# Side-chain changes in a minibinder against a Lentzea NUDIX hydrolase

The binder covered a surface of a Lentzea NUDIX hydrolase formed by a loop, the start of the helix that follows it, neighbouring β-strands and part of a helix near the C-terminus. All structures and binding outcomes described here came from computation, and none was measured experimentally.

Target sequence: MTEWTVHGTRRIYDSEWMSVDLDDVELPRGERFEHHVVRLPYPSTAVVVVEKDNVLLMWRHRFTTGVWGWEIPAGRLEANETAKTAALRETEEETGYRPRSIEPLITMNPLNGISNHVTHVFVGADPEKTGEHDPAEAARVEWVPLSKIPALIRKGQIPCGLTLAALTTYLTLRTT

Starting design, a 73-residue minibinder: GAEEFAEYIKENYPKTYEDLMEDAEYIASKPGFPVEYKEWILVELVKSDLEALGKSEEEVQLMSEYALEILDR

Here is the predicted structure of the unmutated complex.
């Protein structure tokens, strides 16, 4: 039996963006210690926006890792907002496109060893251009043929774990 | 109960209700997916959407019970 027991939680850092807690855990064999947990107040959304055989990708730099890569639009839910509404809002804000239809693809725990974070990934279709992309979020936004995704992966140009998981999931499930 | 709470959400937060029911119907329609996975996705969406409204764990549980009935039809 591999289930751990949580006896209590104490907060060691708190902010409106995230907290860090120490959870008092006990392993099945009785070892007991405090484990760091990053807790977020809201989950994230992400959207695989497709039109025909192309997917909408953002070319962007991430200061946290110091690398450039292709990413799908993603962002955090806000208060009084559904995951679906947040997905549409973030996609439009970041890329200048708004899908006319959006459906769940997969829900995931992107950092399950240290965080309760949840990300809801949607597929968006029938996109409408509603404005310009946000240059703070991406240097450019491009429609990329789905057939090119394996090559981008092999080149290391999709280092974002969320984007990699979402695109490979989309490609895998569309054939079944 | 769960039905009464869902009606409260429908009347007071109609966009949230509509989004969750659309997602439940879509998830229910997916052939070949294990029911446990469909349940998990739907429960996580209910939790996310209701917590964004400031709803309690008990309220999330009630709406989850209601939404899960869609998967069982």
């Amino acid at each position: 039996m591999t289930e751990w027991t949580v006896h209590g939680t104490r907060r060691i850092y708190d902010s409106e963006w995230m907290s860090v807690d120490l959870d008092d855990v006990e392993l099945p064999r009785g070892e007991r210690f405090e484990h760091h947990v990053v807790r977020l107040p809201y989950p994230s959304t992400a959207v695989v926006v497709v039109e025909k055989d192309n997917v909408l990708l953002m070319w962007r730099h991430r200061f946290t890792t110091g690398v450039w890569g292709w990413e799908i639009p993603a962002g955090r839910l806000e208060a009084n907002e559904t995951a679906k509404t947040a997905a549409l809002r973030e996609t439009e804000e970041e890329t200048g496109y708004r899908p006319r239809s959006i459906e769940p693809l997969i829900t995931m725990n992107p950092l399950n060893g240290i965080s309760n974070h949840v990300t809801h990934v949607f597929v968006g279709a029938d996109p409408e251009k509603t404005g310009e992309h946000d240059p703070a979020e991406a240097a450019r936004v491009e429609w990329v043929p789905l057939s090119k995704i394996p090559a981008l992966i092999r080149k290391g140009q999709i280092p974002c774990g969320l984007t990699l998981a979402a695109l490979t999931t989309y490609l895998t499930l569309r054939t079944t | 109960g769960a039905e009464e709470f869902a009606e409260y959400i429908k009347e007071n937060y109609p966009k949230t209700y509509e989004d969750l029911m659309e997602d439940a119907e879509y998830i229910a329609s997916k052939p070949g997916f294990p029911v446990e996975y469909k349940e998990w996705i739907l429960v996580e969406l209910v939790k996310s959407d209701l917590e964004a409204l400031g709803k309690s764990e008990e309220e999330v549980q009630l709406m989850s019970e209601y939404a899960l009935e869609i998967l069982d039809r």

In the starting model, binder helix 2 ran past target Thr82, Lys84, Glu103 and Pro104, and the following loop reached target Leu173. Binder helix 3 crossed the target strands at Thr107 and His120 and extended to target Asn80 and Ala83. Each variant was made from, and compared with, the best design at that point, termed the baseline. All changes were in the binder.

## 1. Asp23→Leu

Relative to the baseline, Asp23→Leu did not appreciably alter the predicted association with the target. In helix 2, Asp23 had packed against target Lys84 and Pro104 and formed a salt bridge with the lysine, but it also lay near the like-charged target Glu103. Leucine lost the bridge and rested against target Pro104 and Phe122, while binder Lys30 gained a hydrogen bond to the Pro104 backbone. Nonpolar contact and relief of repulsion may have offset the lost charge pair. The change was not kept.

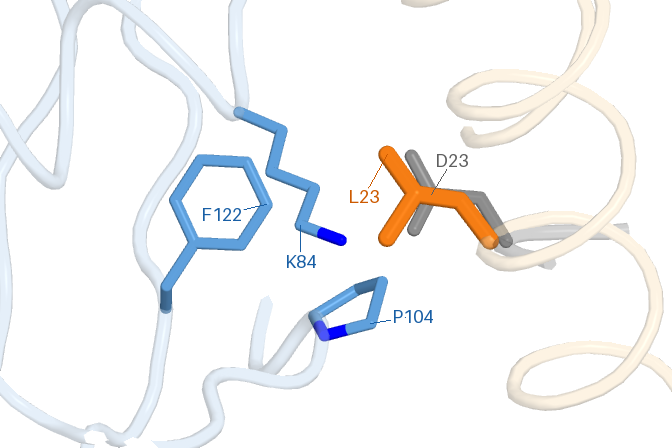
Asp23→Leu beside target Lys84, Pro104 and Phe122, with the old side chain in gray, the new one in orange and target residues in blue. Throughout, dashed lines are the polar contacts of just the one model drawn; only those that persist from model to model count as bonds in the text.

## 2. Leu53→Glu

Versus the baseline, the Leu53→Glu variant was predicted to be about as good a binder. Leu53, in helix 3, had only grazed target Asn80. Glutamate made fuller contact with that loop residue, and binder Tyr37 gained a hydrogen bond to the backbone of target Thr107. These additions brought no evident benefit, and leucine was retained.

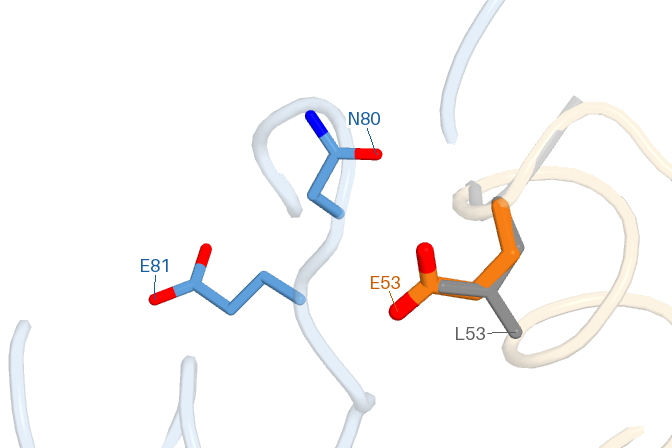
Leu53→Glu with target Asn80 and Glu81.

## 3. Leu45→Phe and Asp49→Glu

Checked in silico, Leu45→Phe with Asp49→Glu looked like a major downgrade. Both positions lay in helix 3, where Leu45 had rested on target His120, and Asp49 had touched target Thr82 and hydrogen-bonded to the backbone of target Ala83. The variant could not be placed reliably on the target, so its contacts were unknown. Both side chains grew and may have crowded the interface, but their effects could not be separated. Neither change was kept.

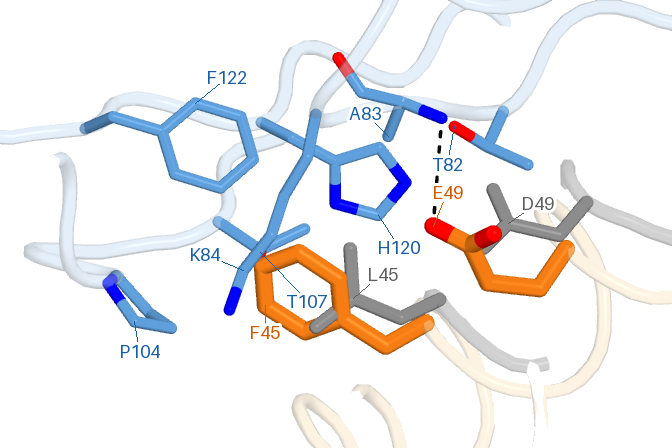
Leu45→Phe and Asp49→Glu with target residues including Thr82, Ala83 and His120.

## 4. Asp19→Glu and Phe33→Asp

Together, Asp19→Glu and Phe33→Asp were predicted to impair binding. In helix 2, Glu19 preserved the aspartate's contacts with target Thr82 and Lys84 and added a hydrogen bond to target Thr85. In the binder loop, Phe33 had lain against target Leu173, whereas aspartate found no stable partner. Elsewhere, binder Tyr37 bonded to the backbone of target Leu105, and binder Leu45 reached target Pro104. Loss of the hydrophobic loop contact plausibly outweighed these gains, although neither change was examined alone. The baseline stood.

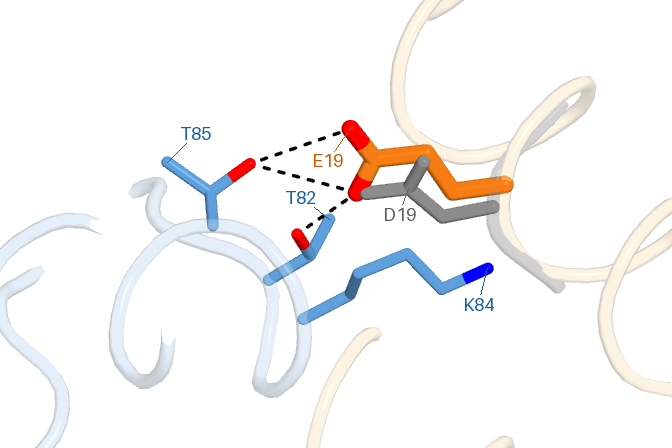
Asp19→Glu with target Thr82, Lys84 and Thr85.

## 5. Thr16→Ile

Relative to the baseline, Thr16→Ile greatly weakened the modelled association. This helix 2 position touched target Thr82 both before and after, so the contacts did not explain the result. Isoleucine keeps threonine's branching but replaces its hydroxyl with a larger, nonpolar group, which may have been a poor match for this polar part of the site. Threonine was retained.

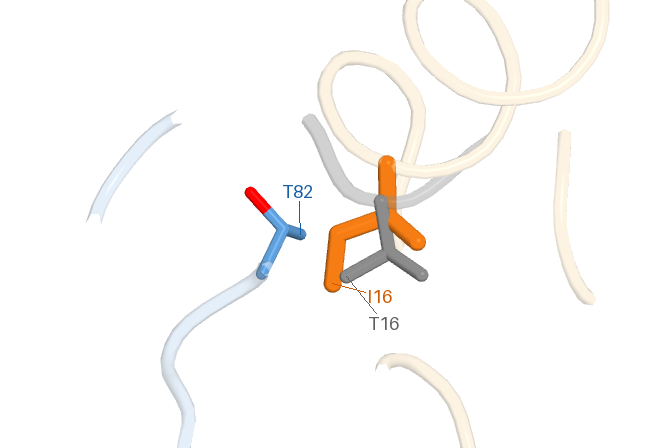
Thr16→Ile with target Thr82.

## 6. Asp49→Glu and Ala52→Gly

Versus the baseline, the variant combining Asp49→Glu and Ala52→Gly was predicted to be much the weaker binder. Both residues had tied helix 3 to the target's main chain, Asp49 by bonding to target Ala83 and Ala52 through a backbone-to-backbone hydrogen bond with target Asn80. No dependable binding mode emerged for the variant. Glycine can form the same backbone bond but tends to destabilize helices, while glutamate carries its charge one carbon farther out. Glu49 had now appeared in two large losses, which cast suspicion on it without isolating it. Both changes were discarded.

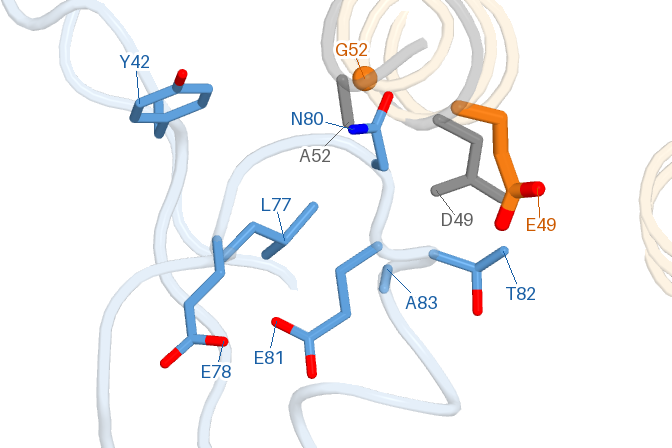
Asp49→Glu and Ala52→Gly with target residues including Asn80, Thr82 and Ala83.

## 7. Glu22→Gln and Asp23→Leu

In silico, Glu22→Gln with Asp23→Leu looked like a downgrade. Each of these helix 2 acids had formed a salt bridge with target Lys84. Afterwards, Gln22 offered the lysine a neutral hydrogen bond, Leu23 touched only target Pro104, and binder Tyr26 gained a hydrogen bond to target Glu103. Because Asp23→Leu alone had been tolerated, the comparison implicated Glu22→Gln, at least alongside Leu23. The interface could apparently spare one bridge to Lys84 but not both. The pair was not kept.

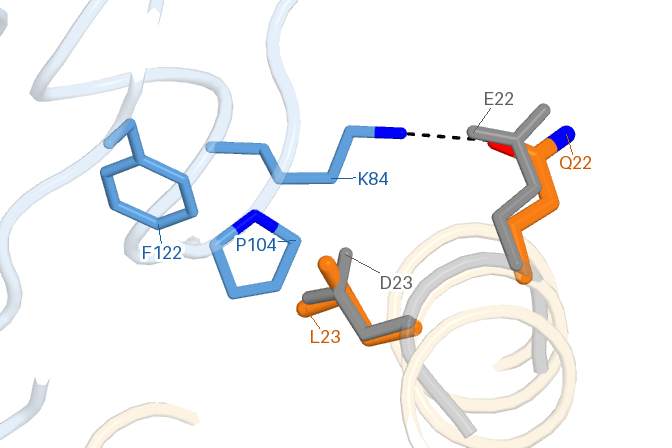
Glu22→Gln and Asp23→Leu with target Lys84, Pro104 and Phe122.

## 8. Tyr26→Met

Tyr26→Met made essentially no difference to predicted binding. Like tyrosine, methionine extended from helix 2 to lie against target Glu103 and Pro104. Binder Lys30 gained a hydrogen bond to the Pro104 backbone, and binder Asp23 was no longer close to the charge of Glu103. The aromatic ring thus seemed dispensable, but methionine offered no net advantage and was not adopted.

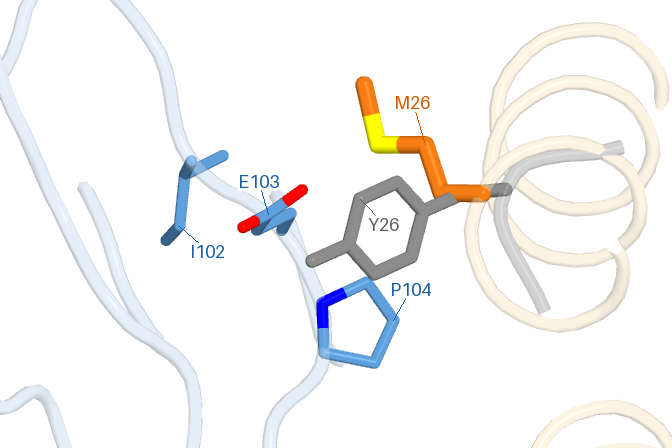
Tyr26→Met with target Ile102, Glu103 and Pro104.

## 9. Asp23→Arg

Relative to the baseline, Asp23→Arg sharply weakened the predicted association. The change removed a salt bridge to target Lys84, and the binder's placement became too uncertain to assign new contacts. Loss of the bridge was an unlikely explanation by itself, since leucine had been tolerated here. Although arginine might have paired with target Glu103, its length and positive charge beside Lys84 probably counted against it. Aspartate was retained.

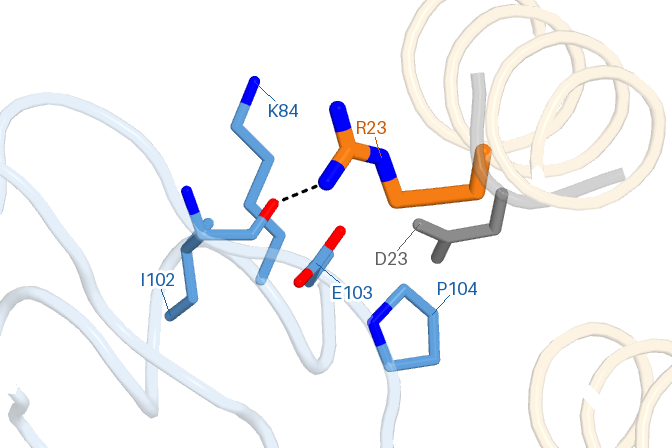
Asp23→Arg with target Lys84, Ile102, Glu103 and Pro104.

## 10. Asp49→Val

Versus the baseline, the Asp49→Val variant was computed to be a far weaker binder. It had no well-defined position on the target, and this time the loss could be assigned to binder position 49 alone. Aspartate had bonded to the backbone of target Ala83 at the start of a helix, where exposed amide groups generally favor a short, negatively charged acceptor. Valine's side chain cannot accept a hydrogen bond and presumably left that site unsatisfied. The change was rejected.

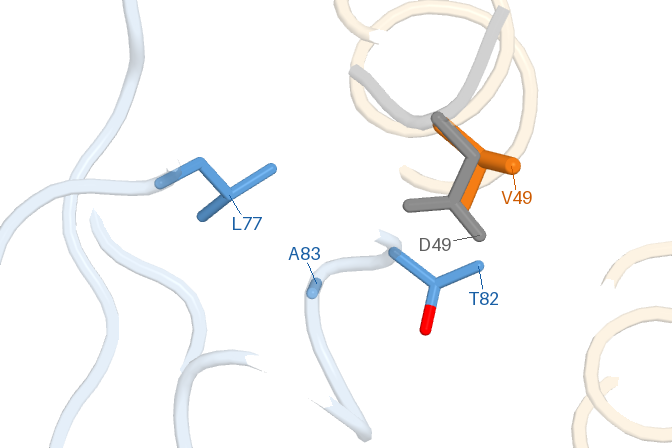
Asp49→Val, superimposed on the baseline pose, with target Leu77, Thr82 and Ala83.

## 11. Val35→Lys and Glu44→Gln

Checked in silico, Val35→Lys with Glu44→Gln looked like an upgrade. Within helix 3, position 35 made no lasting target contact in either form, and Gln44 lay against target Thr107 as glutamate had. Binder Leu45 gained contact with target Pro104. A neutral amide may have been easier to bury against the strand than a carboxylate, and lysine may have suited an exposed position better than valine. Neither change could be credited separately, and both entered the new baseline.

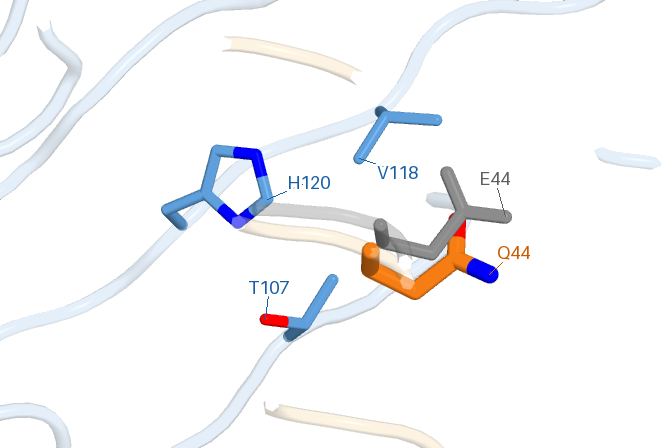
Glu44→Gln with target Thr107, Val118 and His120.

## 12. Asp19→Asn and Leu45→Gln

Asp19→Asn with Leu45→Gln was predicted to impair binding severely. In the new baseline, Asp19 had hydrogen-bonded to target Thr82 and Thr85 beside target Lys84, while Leu45 had contacted target Pro104 and His120. The variant yielded no trustworthy complex. Removing a negative charge near the lysine, placing a polar amide at a packing position, or both could have been responsible. Neither change was carried forward.

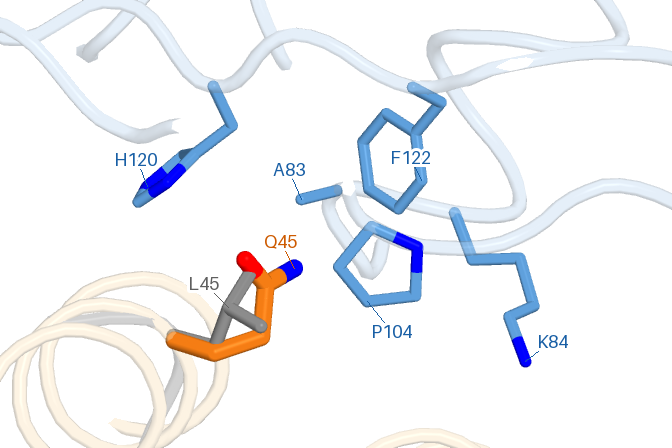
Leu45→Gln, superimposed on the baseline pose, with target residues including Pro104, His120 and Phe122.

## 13. Ile41→His

Relative to the baseline, Ile41→His strengthened the predicted association. From helix 3, isoleucine had only skimmed the target strand from Pro104 to Thr107. Histidine settled against target Pro104 and Ile106 and hydrogen-bonded to target Thr107. Binder Lys30 and Tyr37 also gained hydrogen bonds to the target backbone, at Leu105 and Thr107 respectively. A flat ring bearing polar nitrogens probably suited a strand that offered both nonpolar surface and hydrogen-bonding groups. His41 joined the baseline.

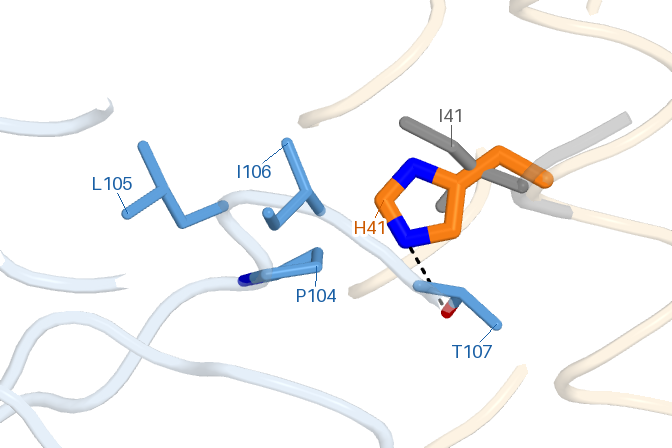
Ile41→His with target Pro104, Leu105, Ile106 and Thr107.

## 14. Tyr26→Ser and Lys30→Ala

Versus the baseline, the variant carrying Tyr26→Ser and Lys30→Ala was predicted to be the stronger binder. Ser26 in helix 2 still touched target Glu103 but no longer reached target Pro104, and Ala30 in the loop lost the lysine's bond to the backbone of target Leu105. Binder Phe33, however, gained contact with target Ile106. The smaller side chains may have let the loop sit closer, although the contacts explained the gain only in part and neither change was isolated. Both were carried forward.

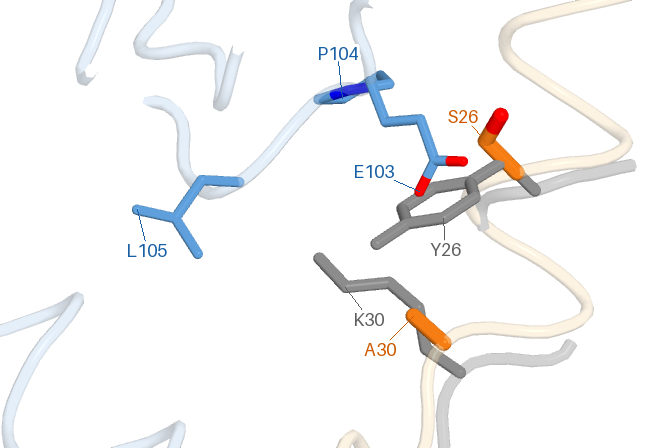
Tyr26→Ser and Lys30→Ala with target Glu103, Pro104 and Leu105.

## 15. Tyr37→Asp and Asp49→Asn

In silico, Tyr37→Asp with Asp49→Asn looked like a downgrade. In helix 3, Tyr37 had hydrogen-bonded to the backbone of target Thr107, whereas the much shorter aspartate made no persistent contact. Asn49 preserved both the contact with target Thr82 and the bond to the backbone of target Ala83. The decline could have reflected the missing tyrosine bond, the loss of charge at the start of the target helix, or both. The baseline was unchanged.

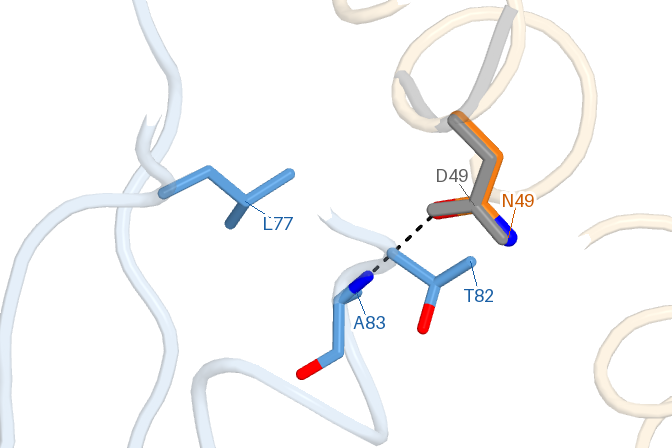
Asp49→Asn with target Leu77, Thr82 and Ala83.

## Overall result and target preferences

Variant 14 was the best design, and its predicted binding was far better than that of the start. It carried Tyr26→Ser, Lys30→Ala, Val35→Lys, Ile41→His and Glu44→Gln, and its interface was modelled with confidence.

Final sequence: GAEEFAEYIKENYPKTYEDLMEDAESIASAPGFPKEYKEWHLVQLVKSDLEALGKSEEEVQLMSEYALEILDR

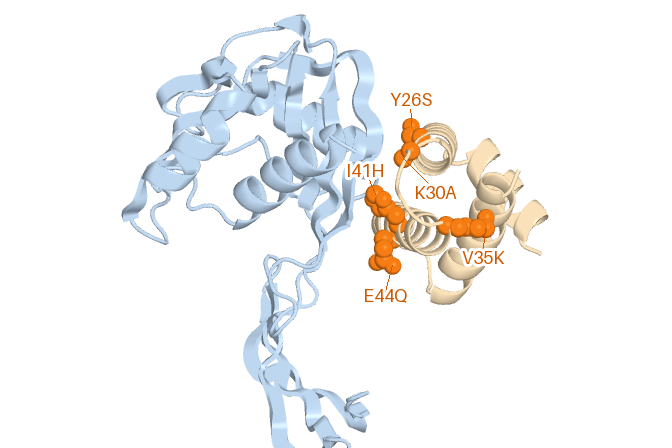
The whole final complex, with the target in pale blue, the binder in pale orange and side chains that differ from the start as orange spheres.

Around target Thr82, Ala83 and Lys84, the predictions favored polar and acidic side chains. The clearest cases were binder Thr16 and Asp49, where single nonpolar replacements caused large losses. Binder Asp19, Glu22 and Asp23 surrounded the lysine with negative charge, and keeping at least one salt bridge to it appeared to matter.

Along the target strands, the predictions favored uncharged packing and hydrogen-bonding groups. Binder His41, which supplied both, was the only improvement traced to a single change. Support for binder Tyr37 and Gln44 at target Thr107, hydrophobic Leu45 at target Pro104 and His120, and aromatic Phe33 at target Ile106 and Leu173 came from paired changes and was less certain. The same was true of small residues at binder positions 26 and 30.

The predictions argued most directly against isoleucine at binder position 16, arginine at 23 and valine at 49. On the evidence of paired changes, they also disfavored lengthening or neutralizing Asp49, making Leu45 aromatic or polar, and replacing Phe33 or Tyr37 with aspartate.